Target, a bacterial ABM domain-containing protein: MTVTRINQFKAAAGKEKDLLSFLHSLVPYISSSEGCLSCEVLQSKDNLDDFVVLEKWLSEESHQKSVENYPKENMQAAMALFAAPPKGGFFQS

Starting antibody Fv: VH: QITLKESGPTLVKPTQTLTLTCTFSGFSPSNSIIWVSWIRQPPGKALEWLASIYTDDNKANNPSLKSRLTVTKDTSKNQVVLTMTNMDPVDTATYYCARGDLILLEAELTMIWGQGTLVTVSS VL: DIQMTQSPSSLSTSVGDRVTITCRASQDIGDNVAWYQQKPGKAPKLLIYAASSLASGVASRFSGSGSGTDFTFTISSLQPEDVATYFCQQSSFQSQTFGQGTKLEIK

A model of the two together, with the target as the first chain:
Amino acid sequence: MTVTRINQFKAAAGKEKDLLSFLHSLVPYISSSEGCLSCEVLQSKDNLDDFVVLEKWLSEESHQKSVENYPKENMQAAMALFAAPPKGGFFQS
Amino acid sequence: QITLKESGPTLVKPTQTLTLTCTFSGFSPSNSIIWVSWIRQPPGKALEWLASIYTDDNKANNPSLKSRLTVTKDTSKNQVVLTMTNMDPVDTATYYCARGDLILLEAELTMIWGQGTLVTVSS
Amino acid sequence: DIQMTQSPSSLSTSVGDRVTITCRASQDIGDNVAWYQQKPGKAPKLLIYAASSLASGVASRFSGSGSGTDFTFTISSLQPEDVATYFCQQSSFQSQTFGQGTKLEIK
Repeated sequence: MTVTRINQFKAAAGKEKDLLSFLHSLVPYISSSEGCLSCEVLQSKDNLDDFVVLEKWLSEESHQKSVENYPKENMQAAMALFAAPPKGGFFQS
Repeated sequence: QITLKESGPTLVKPTQTLTLTCTFSGFSPSNSIIWVSWIRQPPGKALEWLASIYTDDNKANNPSLKSRLTVTKDTSKNQVVLTMTNMDPVDTATYYCARGDLILLEAELTMIWGQGTLVTVSS
Repeated sequence: DIQMTQSPSSLSTSVGDRVTITCRASQDIGDNVAWYQQKPGKAPKLLIYAASSLASGVASRFSGSGSGTDFTFTISSLQPEDVATYFCQQSSFQSQTFGQGTKLEIK
């Protein structure tokens, strides 16, 4: 059963453009992962510091494997871009 | 599973400098972003955040205490060190370290606290 | 500096009752609120982060809601092991502030 993953991010003050660029930089990895059907980065029109990464997967397991394989070093500098911890979850229709 | 242990003196005299070490043991996922915070709790009172150290030595300090605080890390030893100068009896508290692990692509946060160490400041 | 005002300061209720604790931030903090449980002599335990996300291994009777300045923590059916002090926290990476706590007892 296919699932949708929604991850929400909030940029630190003055880091909105940098966070947008960082999230877009994740798309090639996520999209090329086994079982990924789509990956979109969305920015809120009303609150420019709010972002969503919308992903569709063949399964939760496919998503988990993609997460486990992602290199930790690629995300180390991203910490400075966030105002707060991101949050996420799985959804289905 | 990650565990944390605070170590250092349990008794300090007024005006002395307190040095506490937070040591991590156990396994964390390689895809985690990690930071460590120091928090204290005076007996019977609210928790008070002291300082945090993040990836690449980025730091944040409680502004009311920042002139007294230094936080450093030694990644080869899995340690974070808090130094607090000019101790006073009002600084008597249980001192905790806490570690946040963030799996970015899952947007999942884990927070793990040490058991805490009581530091008494008296003559 | 962000202040977190928590109410009530203490609460006594019966096993099986619904418990509600509130926390108000001095300014809009989005959903950047965590809730902690602390038993006497023990370290705090994270229950809820990002206002409503349940931490791993935490019982489903615990929940959180709210955004902006007003936040609510709920225990849907109080159990004897839930006797503790509960804290809200604004947990920005640049700054952290705790509420003064709510002592929960069973009558």

Binder residues carry H: or L: for the heavy or light chain, each numbered sequentially; target residues have no prefix. All structures and outcomes were computed from models, and none was measured.

The site combined helix, strand and loop residues. In CDR-H3, H:L104 lay among F9, F22, M75 and F82, while H:L105 met L26, Y29, V67 and Y70. CDR-H1 and CDR-H2 converged on M79, and the light chain reached along the A84–P85 loop to K87.

## Variant 1

H:L105N + H:E106Y, both in CDR-H3, ranked lower than the starting design, which remained the incumbent. The leucine had occupied the hydrophobic patch around Y29, and the glutamate had rested against V67, its backbone hydrogen-bonded to R5. The variant could not be placed reliably. Asparagine probably suited that patch poorly, but either change could have been responsible.

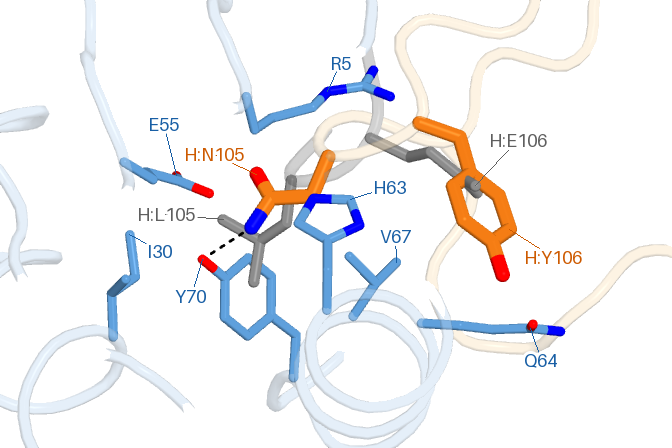
H:L105N + H:E106Y near R5, H63, V67 and Y70, with old side chains gray, new ones orange and target residues blue. Dashes in these pictures mark polar contacts in a single prediction; the discussion ignores those that don't recur across predictions.

## Variant 2

H:L109R in CDR-H3 was expected to reduce affinity. Leucine had leaned on P85, whereas the arginine variant gave no dependable pose. A charged group was plausibly a poor partner for the proline ring.

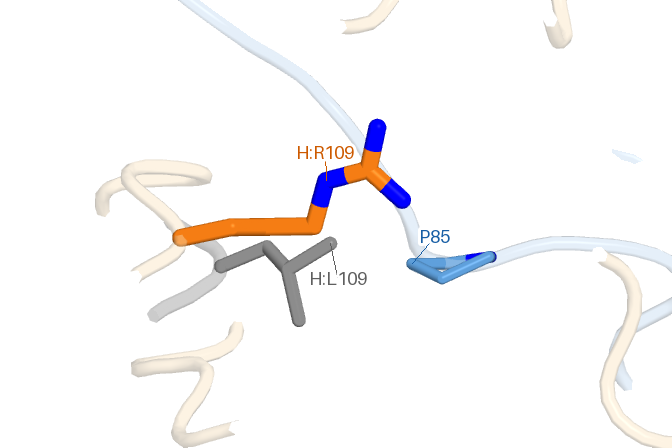
H:L109R beside P85.

## Variant 3

H:N31L + L:Q94K ranked about level with the incumbent. In CDR-H1, a hydrogen bond to the V67 backbone gave way to nonpolar contact with Y70 and M75. The CDR-L3 glutamine had only grazed the target, and lysine found no lasting partner.

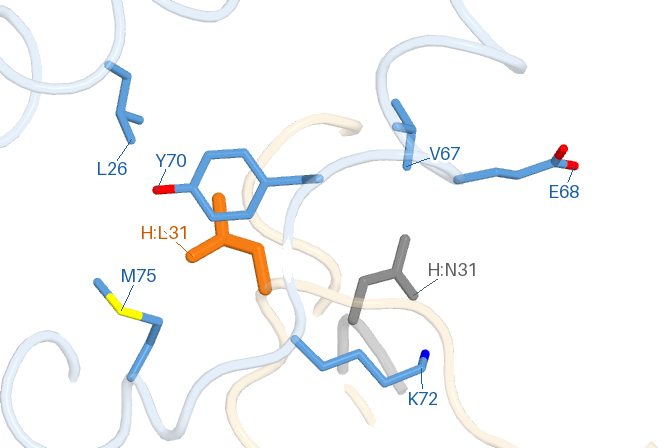
H:N31L with V67, Y70 and M75.

## Variant 4

With H:W35P + H:E106R, the modelled interface deteriorated sharply. The CDR-H1 tryptophan had covered M79, and H:E106 had bonded through its backbone to R5; no trustworthy pose remained. Proline may have distorted its loop, or arginine may have been repelled by R5.

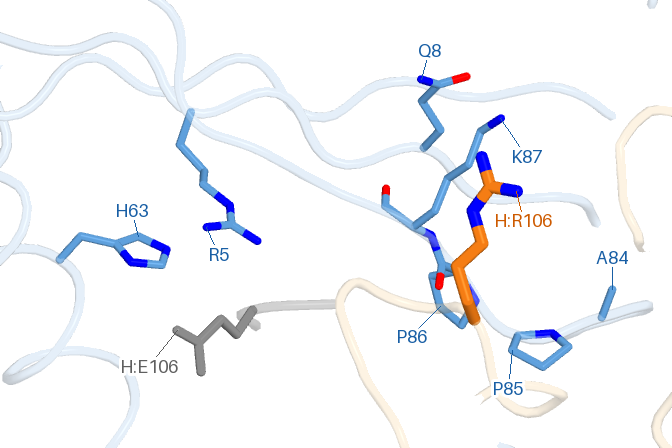
H:E106R near R5 and H63, with the variant laid onto the incumbent's pose.

## Variant 5

L:S52R left predicted affinity essentially unchanged. Both side chains merely brushed K87, suggesting that this CDR-L2 position was peripheral.

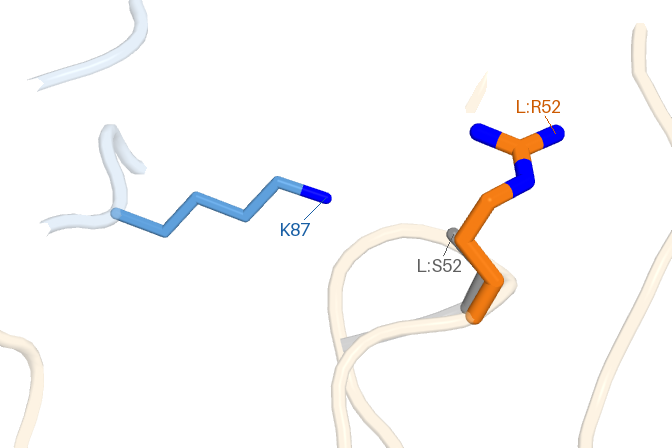
L:S52R beside K87, with the incumbent laid onto the variant's pose.

## Variant 6

L:S53Y, also in CDR-L2, ranked about the same as the incumbent. Serine had scarcely reached K87; tyrosine lay against it and hydrogen-bonded to Q8. The added contacts brought no evident benefit.

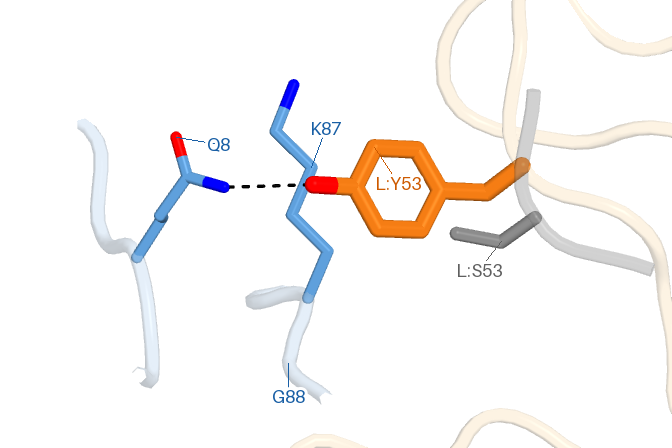
L:S53Y with Q8, K87 and G88.

## Variant 7

H:L105K ranked far lower. Leucine had contacted L26, Y29, V67 and Y70 while its backbone bonded to N7 and H63. Lysine yielded no reliable pose, probably because burying a charge among those hydrophobic side chains was costly.

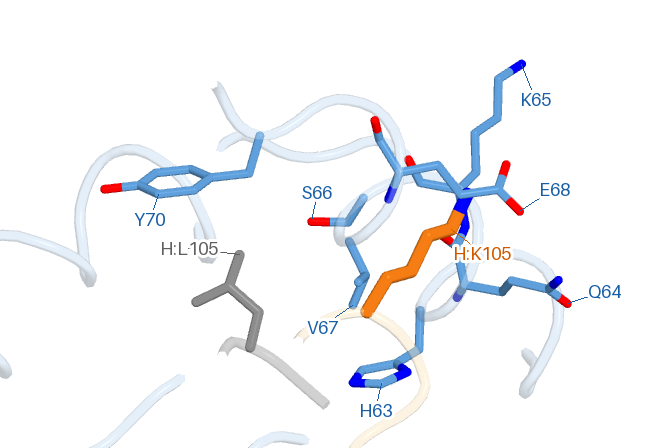
H:L105K near H63, V67 and Y70, with the variant laid onto the incumbent's pose.

## Variant 8

The modelled interface held steady under H:Y54S + L:A50L. The CDR-H2 serine lost tyrosine's contact with M79, and the CDR-L2 leucine skimmed R5 where alanine had met K87. H:L102 picked up M79, perhaps compensating.

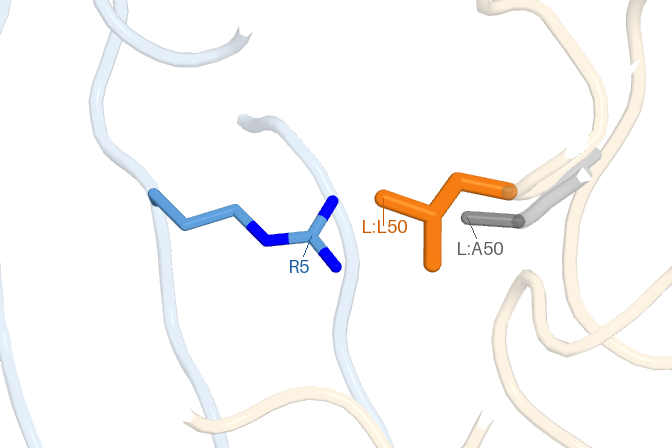
L:A50L near R5, with the incumbent laid onto the variant's pose.

## Variant 9

H:N31D + L:S91R was expected to reduce affinity greatly. Asparagine had bonded to the V67 backbone, and the CDR-L3 serine had sat just within reach of P85. Aspartate cannot donate a side-chain hydrogen bond and arginine needs far more room, but without a credible pose the cause stayed uncertain.

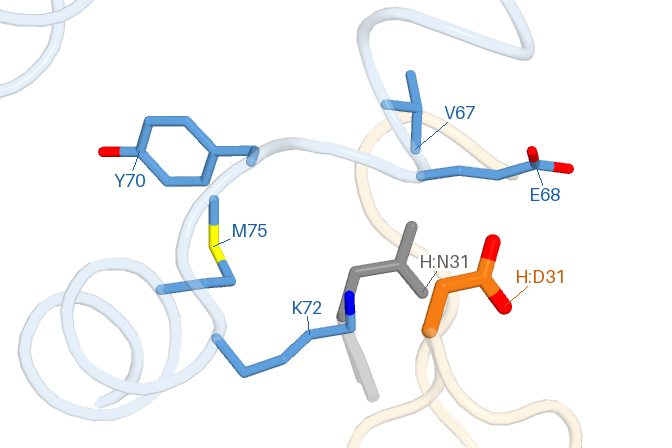
H:N31D with V67, E68 and Y70.

## Variant 10

H:E106S ranked far higher and became the incumbent. Serine kept both the backbone bond to R5 and the contact with V67. Elsewhere, the backbones of H:I34 and H:Y54 gained hydrogen bonds to Q76 and L:F93 reached A83, while H:L105 lost its bond to H63. The smaller, neutral side chain may have let the surrounding loops settle more favorably.

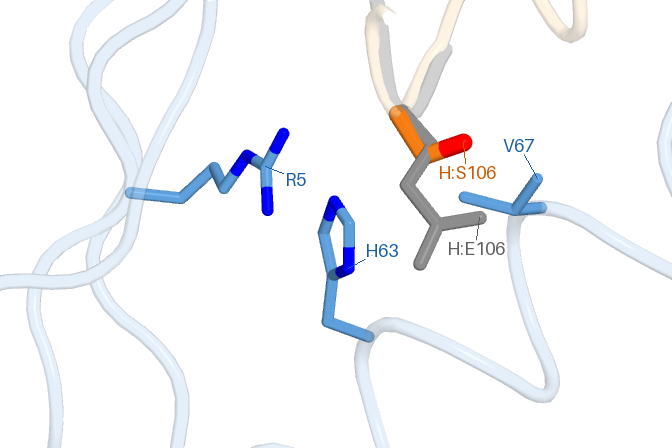
H:E106S with R5, H63 and V67.

## Variant 11

H:A107Q + L:F93I made no appreciable difference to the ranking. In CDR-H3, glutamine kept alanine's contacts with P86 and K87 and added hydrogen bonds to R5 and N7. In CDR-L3, phenylalanine had spanned M79 and F82 through P85, but isoleucine retained only M79. Gain and loss may have cancelled.

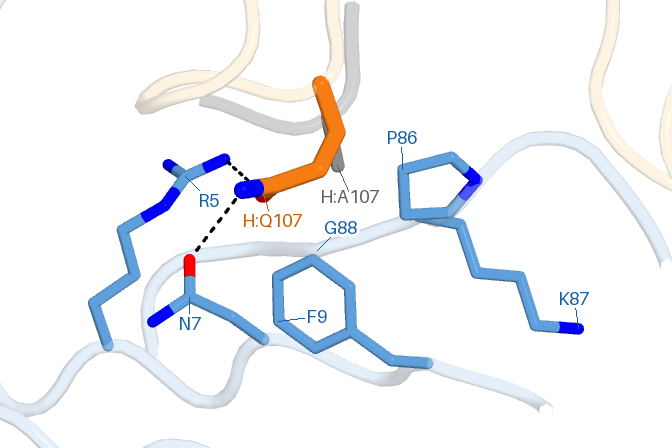
H:A107Q with R5, N7, P86 and K87.

## Variant 12

The modelled interface deteriorated with H:L104I + H:S106D. Isoleucine touched the same residues as leucine, and aspartate added a salt bridge to R5, so the local contacts did not explain the decline. Farther away, the bond from H:Y54 to Q76 and the contact of L:F93 with A83 disappeared.

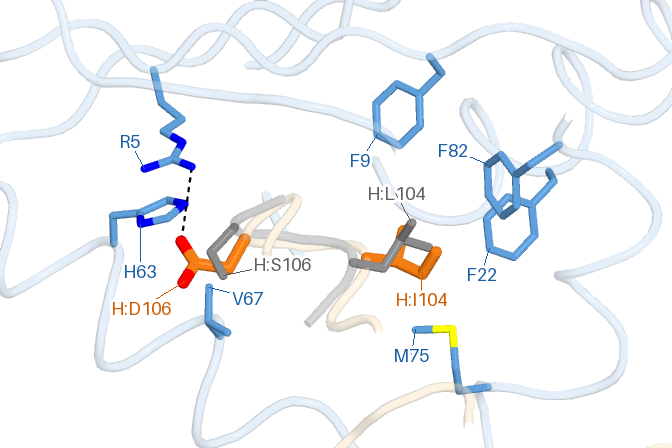
H:L104I + H:S106D with R5, F9, F22, V67, M75 and F82.

## Variant 13

L:G30S + L:N32F in CDR-L1 was expected to enhance affinity, and both changes joined H:E106S in the incumbent. Serine hydrogen-bonded to K10, where glycine had lacked a stable partner. Phenylalanine extended asparagine's contact with A84 to A83 and K10, its ring plausibly suiting the alanine methyls and lysine's aliphatic stem. Neither change was tried alone.

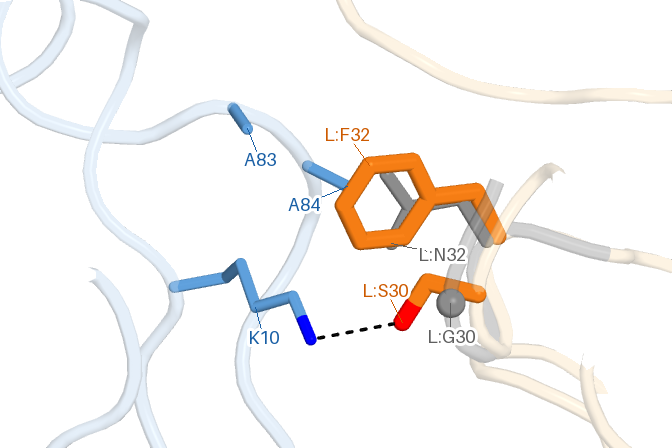
L:G30S + L:N32F with K10, A83 and A84.

## Variant 14

H:S106D + L:S91I ranked lower than the new incumbent. Aspartate again formed a salt bridge with R5, and isoleucine firmed up a marginal contact with P85, but L:S30 lost its bond to K10. Both variants carrying H:D106 fell back, hinting that desolvating the charge cost more than the bridge returned, although each included another change.

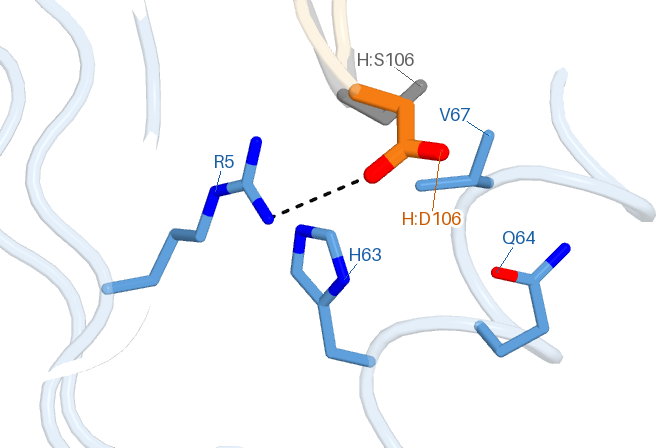
H:S106D with R5, H63, Q64 and V67.

## Variant 15

Under H:A107D + L:F93V, the modelled interface deteriorated severely. Aspartate added a salt bridge to R5 and a hydrogen bond to the G88 backbone. Valine kept A83 and A84 but gave up M79, F82 and P85, and the backbone bonds from H:I34 and H:Y54 to Q76 vanished. Lost aromatic coverage, a partly buried charge or both could have accounted for the drop.

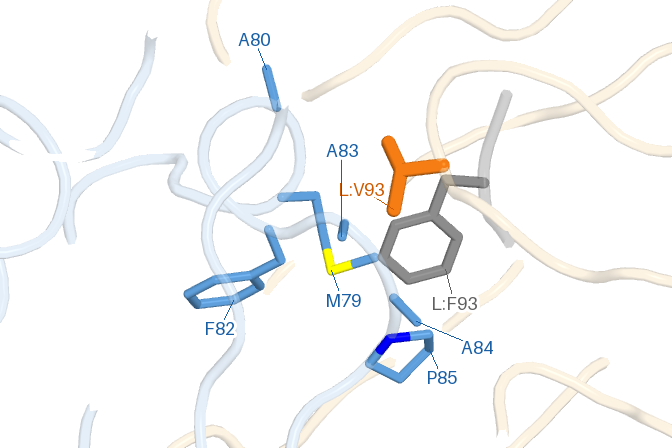
L:F93V with M79, F82, A83, A84 and P85.

## Variant 16

H:L104G was expected to reduce affinity greatly. Leucine had nestled among F9, F22, M75 and F82, whereas glycine made only glancing contact with F9 and M75. Removing the side chain probably left this hydrophobic pocket unfilled and may also have loosened CDR-H3.

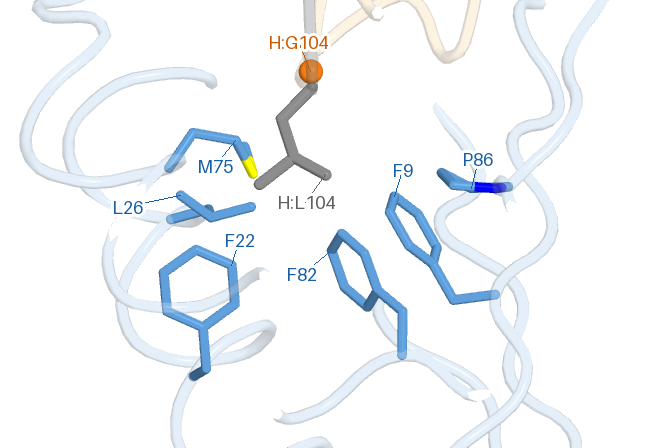
H:L104G with F9, F22, M75 and F82.

## The final design and what the predictions favored

The best design carried H:E106S + L:G30S + L:N32F and ranked far higher than the start, with a confidently predicted interface.

Final sequence: VH: QITLKESGPTLVKPTQTLTLTCTFSGFSPSNSIIWVSWIRQPPGKALEWLASIYTDDNKANNPSLKSRLTVTKDTSKNQVVLTMTNMDPVDTATYYCARGDLILLSAELTMIWGQGTLVTVSS VL: DIQMTQSPSSLSTSVGDRVTITCRASQDISDFVAWYQQKPGKAPKLLIYAASSLASGVASRFSGSGSGTDFTFTISSLQPEDVATYFCQQSSFQSQTFGQGTKLEIK

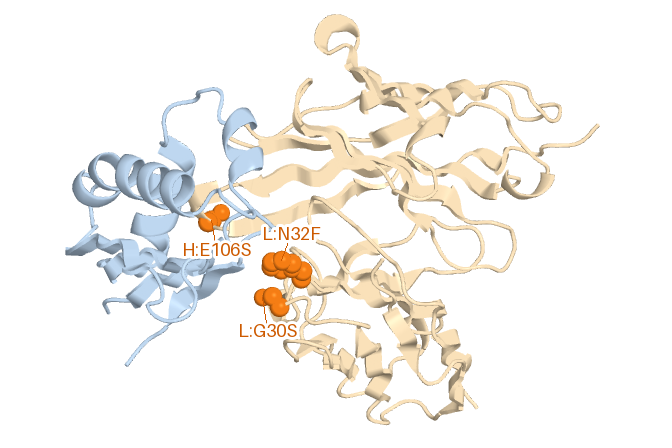
The final complex, with the target pale blue, the binder pale orange and side chains that differ from the start as orange spheres.

The predictions favored a hydrophobic CDR-H3, with leucine at H:104 for the F9–F22–M75–F82 pocket, at H:105 for Y29, V67 and Y70, and at H:109 for P85. Beside these anchors, H:106 did best as a small, neutral serine. Each of these preferences was supported by a single change.

Paired changes suggested, less firmly, aromatic residues at L:32 and L:93 over the A83–A84 loop, and a small hydrogen-bonding residue at L:30 for K10. They also argued for keeping H:W35 against M79. L:52 and L:53 accepted larger residues without predicted benefit.

The models disfavored removing the side chain at H:104 and placing positive charge at H:105 or H:109. Acidic residues facing R5 also warranted caution: every variant with aspartate at H:106 or H:107 formed the salt bridge and still ranked lower.